Biochemist: The target is the G domain of the GTPase Obg from Mesomycoplasma hyopneumoniae: ADIGLVGKPNAGKSTLLSLISNSKPKIANYEFTTLVPQLGVVKIYENSFVTADLPGLIQGASSGKGMGIIFLKHIERCRAIVHVIDFGSDNKNPIKDFIEIKSELEKFNKKLLDLNQIVIANKCDLPNFQFNLANFKRKFPKIKIIKSSLISAKQNEINIIKEKMFGLLEEKQKKLEI

The starting design is a 69-residue minibinder: GEEEAKEMADFFLETARHFGGDDKDDIITILKFFRNTSREYARDEPENRAFYDAIAAFVQRHIDEVKAQ

A model of the two together, with the target as the first chain:
């Protein structure tokens, strides 16, 4: 995918995908869909790009042989990573979640750790958000963050997210222009 | 080989139709992603260049067919 989406279950990835794309999320896990991650086409102004749920892809890698491996190589070839992390809910630790997801990416393909990235700090309307955000910024001061409550995001907020995602791709494209 | 490349390109088409639904432009966007990625692998893996170029060529045929519908 052009952009890989990563995050723990229930962090808001499905909500994000449905907000930024016209593609329907994967509904059932049967023959066709067990090898195929959730994909979405994101449209912003005159541009389009593809985004995919990477954690489901990583879980399926060991079962893929031959054609499955080639498919996974195409999907995992990302130009940027977007982390969706629950900062607001009780008993969530965004620092731990971020570290664990990066560890999973490293085990899968360490080149993914070198990509441009942003964090969507989700559930900004919930009580623990500000405390968790402050701690996260202290631990990772250089990580770019977008605050959001995805379940209640308005169209202008969604457009900002799309613009930031597309901006990550523009930075990668400049690096490849030689 | 060539037969394997066609099978992969056909699977990419199936994937694009599933997630693109009835939106022809979305289907084409997904197919272009797969085509472009195959072209990148052809450059990055010279020992597999013919295979990835074949995938890209078959995916391009699918793009042209979808545009013509």
């Amino acid at each position: 995918a052009d952009i890989g989406l990563v995050g723990k279950p229930n962090a808001g990835k499905s909500t994000l995908l449905s907000l930024i794309s016209n593609s329907k999320p994967k509904i059932a896990n049967y023959e066709f869909t067990t090898l195929v991650p959730q994909l979405g086409v994101v449209k912003i102004y005159e541009n389009s790009f593809v985004t995919a749920d990477l954690p489901g892809l990583i879980q399926g890698a060991s079962s893929g042989k031959g054609m499955g491996i080639i498919f996974l190589k195409h999907i995992e070839r990302c130009r940027a990573i977007v982390h969706v992390i629950d900062f607001g809910s009780d008993n969530k630790n965004p620092i731990k979640d971020f570290i664990e997801i990066k560890s999973e990416l490293e085990k899968f393909n360490k080149k993914l750790l070198d990509l441009n990235q942003i964090v969507i700090a989700n559930k900004c309307d919930l009580p623990n958000f500000q405390f968790n955000l402050a701690n996260f910024k202290r631990k990772f001061p250089k990580i770019k963050i977008i605050k959001s409550s995805l379940i209640s995001a308005k169209q202008n907020e969604i457009n900002i997210i799309k613009e930031k995602m597309f901006g990550l791709l523009e930075e990668k494209q400049k690096k490849l222009e030689i | 080989g060539e037969e394997e490349a066609k099978e992969m390109a056909d699977f990419f088409l199936e994937t694009a139709r599933h997630f693109g639904g009835d939106d022809k432009d979305d289907i084409i966007t997904i197919l272009k992603f797969f085509r472009n990625t195959s072209r990148e692998y052809a450059r990055d893996e010279p020992e597999n260049r013919a295979f990835y170029d074949a995938i890209a060529a078959f995916v391009q045929r699918h793009i042209d067919e979808v545009k013509a519908q």

How does it sit?

Structural biologist: Its first helix lays Met8, Phe11 and Phe12 against target Phe71. Its second runs from target Val41 to His74, with Glu40 and Asp44 forming salt bridges to target Arg77. All structures and binding effects here are computed, with no experimental test.

Biochemist: Is binding preserved, improved or reduced with tyrosine in place of the binder's His18?

Structural biologist: Slightly improved, by prediction, so this becomes the current lead. Tyrosine keeps histidine's contact with target Phe32 and adds Pro25, perhaps because the larger ring reaches farther.

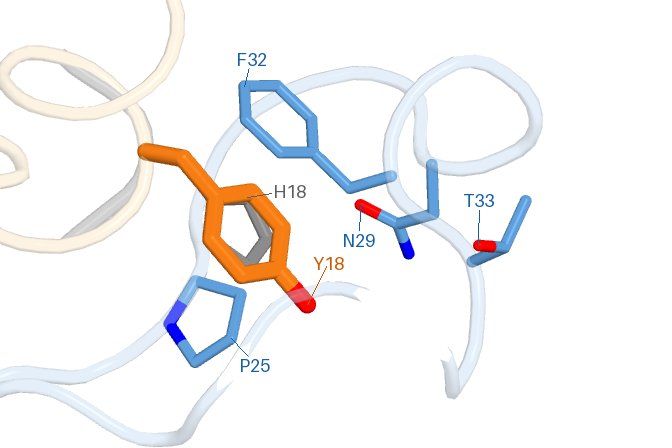
Tyrosine in place of His18 near target Pro25 and Phe32, with the old side chain gray, the new orange and target residues blue. Only one of the repeated predictions is pictured each time, with dashes for its possible hydrogen bonds; the discussion ignores those that don't recur across predictions.

Biochemist: Does tyrosine in place of Thr37 raise binding?

Structural biologist: It doesn't; predicted binding falls sharply. Threonine rests against target His74 and Arg77. Tyrosine gains hydrogen bonds to target Asp2, Arg79 and the Arg77 backbone, but both it and binder Phe33 lose target His74. Its bulk may disrupt the close fit.

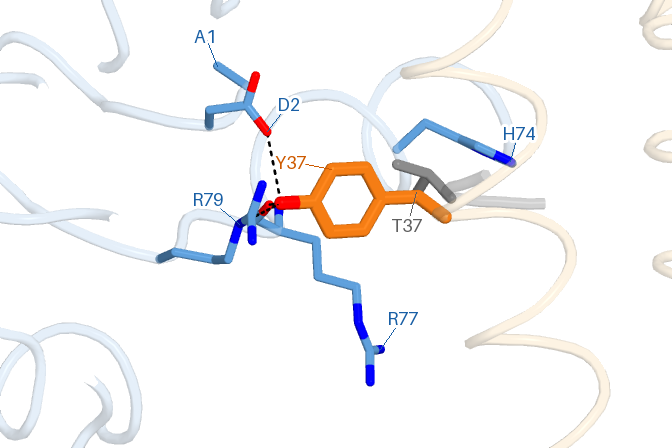
Tyrosine in place of Thr37, near target Asp2, His74, Arg77 and Arg79.

Biochemist: True or false: aspartate in place of both Glu40 and Tyr41 strengthens binding.

Structural biologist: False; modelled binding gets far weaker. Asp40 loses the salt bridge to target Arg77. Asp41 forms salt bridges to target Lys73 and Arg77 but gives up tyrosine's packing against His74 and Arg77. Added charge apparently cannot compensate, though either change could be responsible.

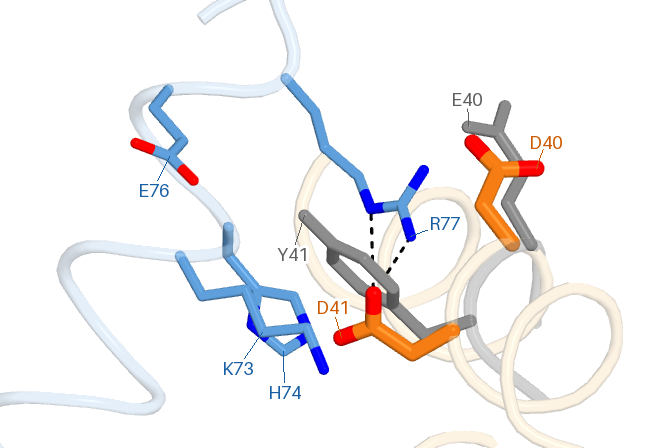
Aspartate in place of Glu40 and Tyr41, near target Lys73, His74 and Arg77.

Biochemist: Would tryptophan in place of Glu40 hurt how the binder sticks?

Structural biologist: Yes, it's predicted to hurt. Tryptophan touches target Arg77 but cannot replace glutamate's salt bridge, and binder Asp44 loses its bridge too. That suggests this arginine needs acidic partners.

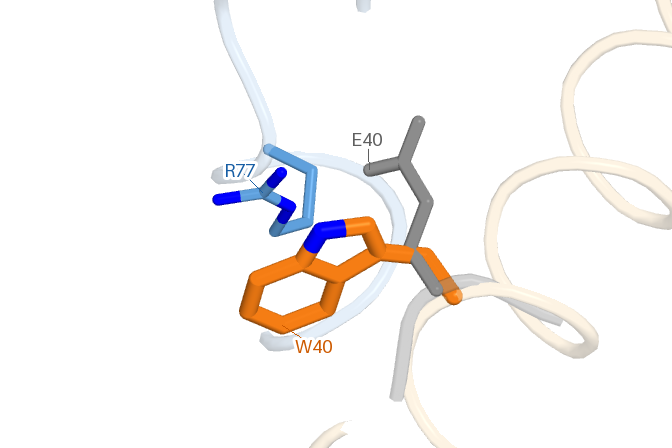
Tryptophan in place of Glu40, beside target Arg77.

Biochemist: Are histidine in place of Tyr18 and leucine in place of Tyr41 likely to hurt the interaction?

Structural biologist: No, they're expected to help, and this becomes the current lead. The restored His18 meets target Tyr30. Leu41 loses tyrosine's hydrogen bond to the target Lys73 backbone but still nestles against Lys73, His74 and Arg77. As the only difference from the start, leucine earns the credit, perhaps for fitting their nonpolar surfaces more compactly.

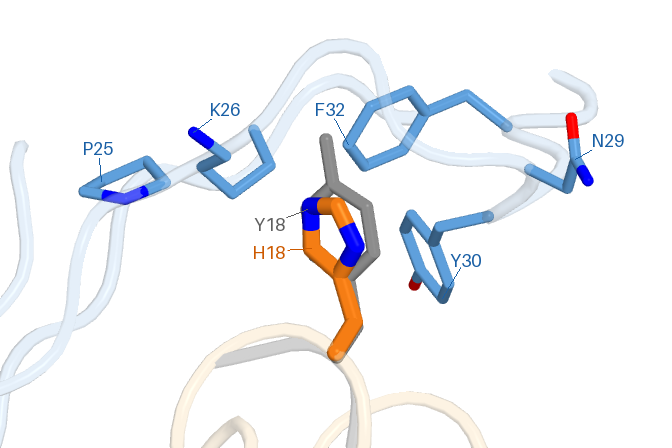
Histidine in place of Tyr18, near target Pro25, Tyr30 and Phe32.

Biochemist: Is it correct that glutamine in place of Met8, with alanine in place of Asp26, outperforms the current lead?

Structural biologist: No; predicted performance is on par, so the lead stays. Position 8 loses target Phe71, and position 26 loses its salt bridge to target Lys43 while keeping Val41. Those contacts seem dispensable or offset elsewhere.

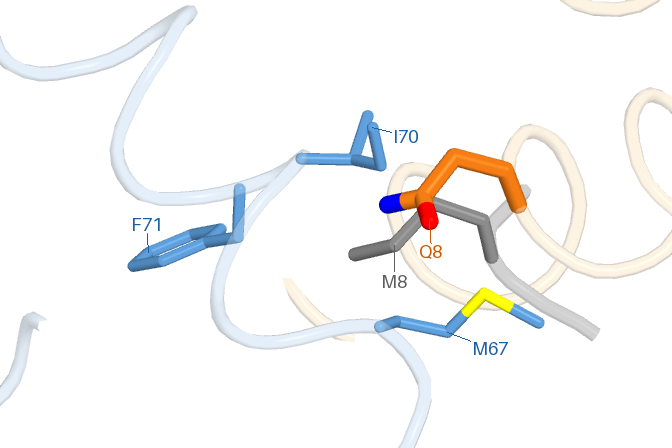
Glutamine in place of Met8, near target Met67, Ile70 and Phe71.

Biochemist: How does binding fare with tyrosine in place of Ile30 and tryptophan in place of Phe34?

Structural biologist: It's greatly reduced in the prediction. Ile30 normally touches target Val41, and Phe34 sits among target Phe71, His74 and Ile75. Larger rings may not fit, but the variant cannot be placed reliably, so that is conjecture.

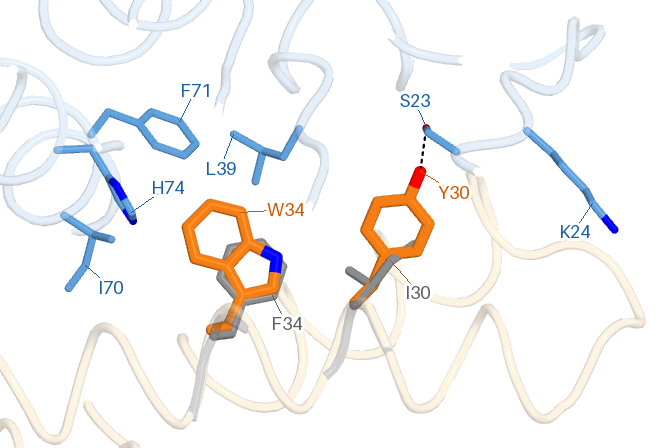
Tyrosine in place of Ile30 and tryptophan in place of Phe34 near target Leu39, Phe71 and His74, with the old binder overlaid on the new pose.

Biochemist: This round puts arginine in place of Lys6, glutamine in place of Met8, alanine in place of Asp26 and methionine in place of Ile55. True or false: binding strengthens.

Structural biologist: True, predicted binding improves, and all four enter the current lead. Gln8 keeps only target Ile70, and Ala26 only target Val41. Position 6 has no lasting contact either way, while Met55 grazes target His74 as well as Ile70. Since Gln8 and Ala26 were neutral together, the other changes probably contribute, but the contacts don't explain how.

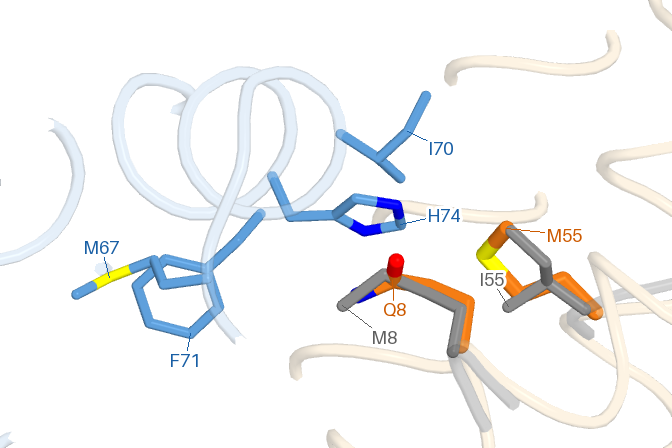
Glutamine in place of Met8 and methionine in place of Ile55, near target Ile70 and His74.

Biochemist: Would asparagine in place of Phe11 and tyrosine in place of Thr15 hurt?

Structural biologist: Yes, they're predicted to hurt. In the current lead, Phe11 lies against target Tyr30, Phe32, Gly66, Met67 and Phe71; asparagine holds none of them. Tyr15 gains target Phe32 but loses threonine's hydrogen bond to target Tyr30. Either loss could matter.

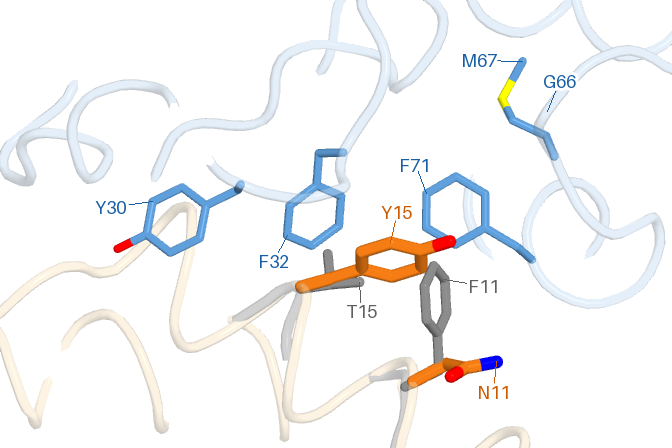
Asparagine in place of Phe11 and tyrosine in place of Thr15, near target Tyr30, Phe32 and Phe71.

Biochemist: Is glutamine in place of both Glu14 and Arg17 likely to do harm?

Structural biologist: No, the modelled interaction stays about the same, and the lead stands. Position 14 eases away from target Tyr30, and position 17 only brushes target Lys26 either way. Neither charge looks essential.

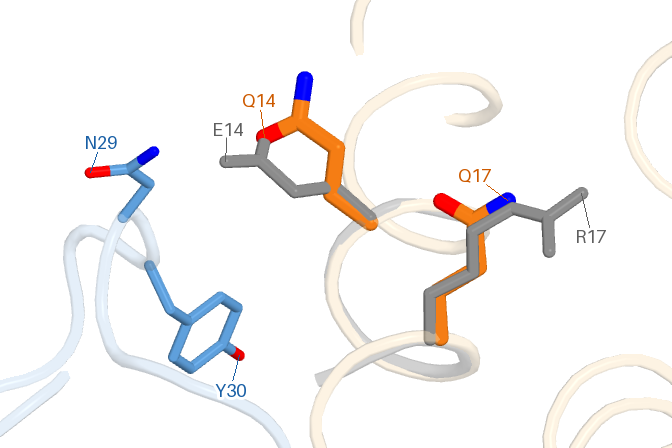
Glutamine in place of Glu14 and Arg17, near target Asn29 and Tyr30.

Biochemist: Does lysine in place of Phe11, with glutamate in place of Thr37, outperform the current lead?

Structural biologist: No, it's predicted to underperform badly, with no dependable bound arrangement. Charges may be costly in Phe11's largely nonpolar niche or where Thr37 meets target His74, but the effects can't be separated.

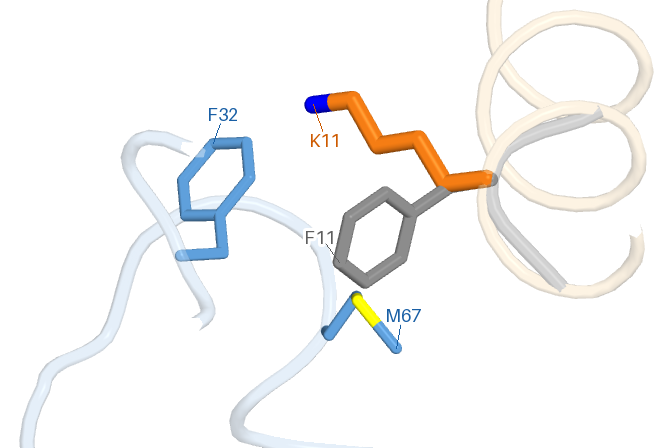
Lysine in place of Phe11 near target Phe32 and Met67, with the old binder overlaid on the new pose.

Biochemist: Take arginine in place of Glu14, asparagine in place of His18, isoleucine in place of Leu41 and glutamate in place of Tyr52. Is binding preserved, improved or reduced?

Structural biologist: Reduced, by prediction. Arg14 gains a salt bridge to target Glu31, and Ile41 keeps leucine's partners. But Asn18 loses target Thr33, and Glu52 trades target Ile70 and Lys73 for a hydrogen bond to His74. Lost ring packing may outweigh the polar gains.

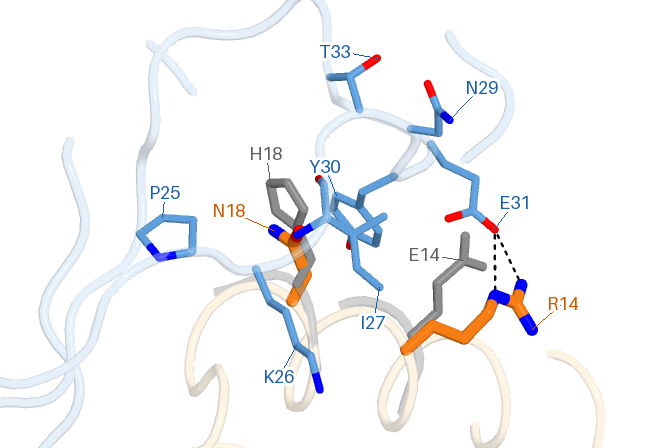
Arginine in place of Glu14 and asparagine in place of His18, near target Lys26, Tyr30 and Glu31.

Biochemist: Does binding rise with methionine in place of Gln8, asparagine in place of Ala26, alanine in place of Ser38 and aspartate in place of Glu40?

Structural biologist: It doesn't; computed binding drops steeply, and the new contacts are too uncertain to read. Shortening Glu40 may again cost the salt bridge to target Arg77, though no change is isolated.

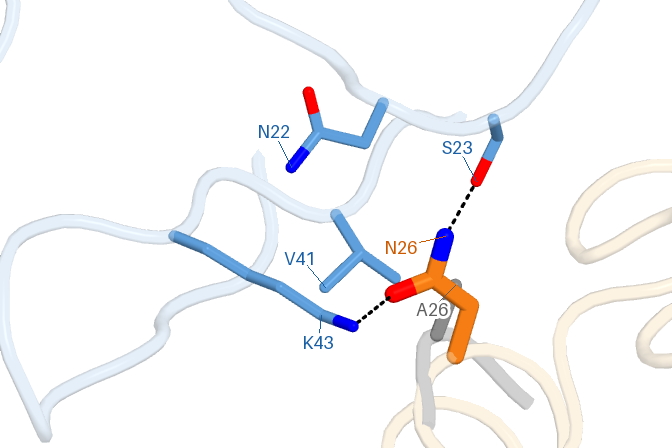
Asparagine in place of Ala26, near target Val41 and Lys43.

Biochemist: True or false: binding strengthens with tryptophan in place of Phe11, lysine in place of Glu14, tyrosine in place of His18 and valine in place of Thr29.

Structural biologist: False; predicted binding is essentially unchanged, so none is kept. Trp11 retains much of phenylalanine's niche and Tyr18 gains target Pro25 and Phe32, while Lys14 loosens from target Tyr30 and Val29 loses target Phe49. Gains and losses may cancel.

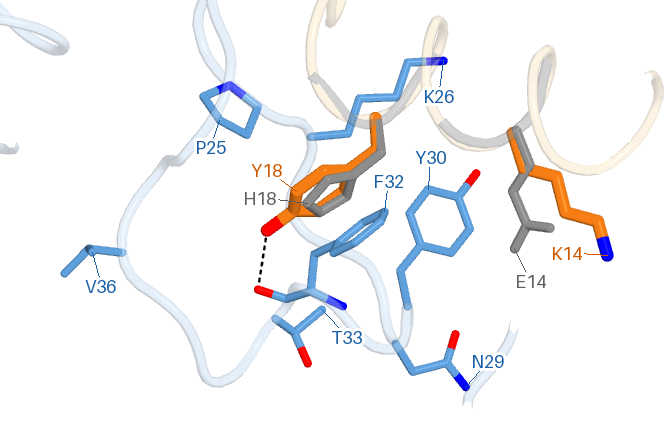
Lysine in place of Glu14 and tyrosine in place of His18, near target Pro25, Tyr30 and Phe32.

Biochemist: Would methionine in place of Gln8 and isoleucine in place of Thr15 hurt?

Structural biologist: Yes, weaker binding is expected. Met8 adds target Met67, and Ile15 adds target Phe32 and Val36, but the hydrogen bond to target Tyr30 disappears and binder Phe12 loses target Phe71. Position 15 may prefer something small and polar.

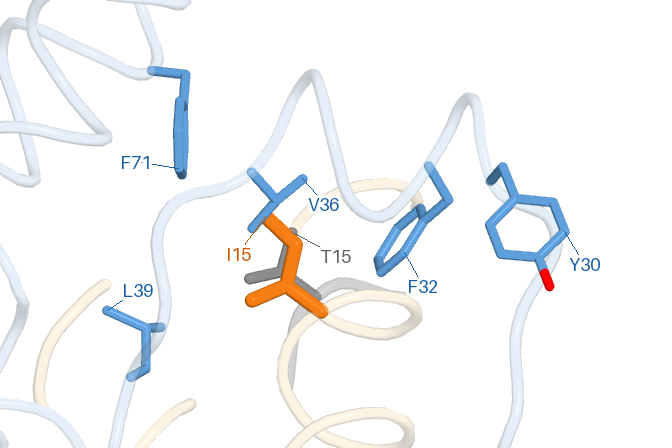
Isoleucine in place of Thr15, near target Tyr30, Phe32, Val36 and Phe71.

Biochemist: Is glutamine in place of Glu14, alone, likely to hurt?

Structural biologist: No, predicted binding stays level, and the lead is unchanged. Both side chains lean on target Tyr30, a contact that apparently needs no charge.

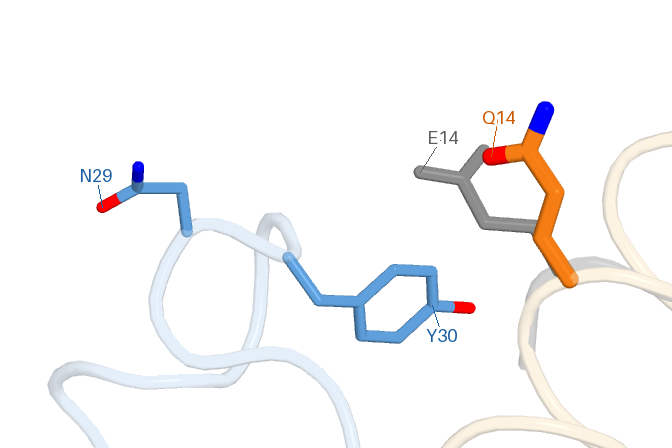
Glutamine in place of Glu14, near target Asn29 and Tyr30.

Biochemist: Which design is best overall?

Structural biologist: The one carrying Arg6, Gln8, Ala26, Leu41 and Met55, predicted to bind far better than the start: GEEEAREQADFFLETARHFGGDDKDAIITILKFFRNTSRELARDEPENRAFYDAMAAFVQRHIDEVKAQ

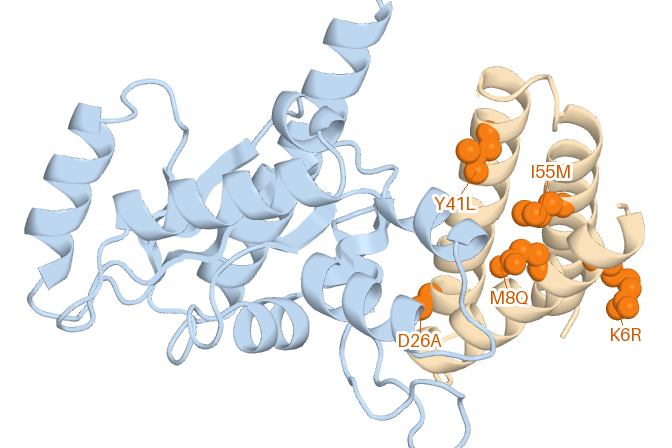
The final complex, with the target pale blue, the binder pale orange and side chains differing from the start as orange spheres.

Biochemist: What does this target want from a binder?

Structural biologist: The predictions favor an aromatic core, with binder Phe11, Phe12, Phe33 and Phe34 covering the surface around target Phe71 and His74. Near target Arg77, they favor compact Thr37, nonpolar Leu41 and the acids Glu40 and Asp44. Along the target's Tyr30 loop, hydrogen-bonding Thr15 and a ring at binder position 18 appear suitable, while position 14 needs no charge.

They disfavor tyrosine at binder position 37 and tryptophan at 40. Less certainly, because these came in combinations, they argue against shortening Glu40, enlarging Thr15, Ile30 or Phe34, putting acids at 37, 41 or 52, and trading the ring at 11 for a polar side chain.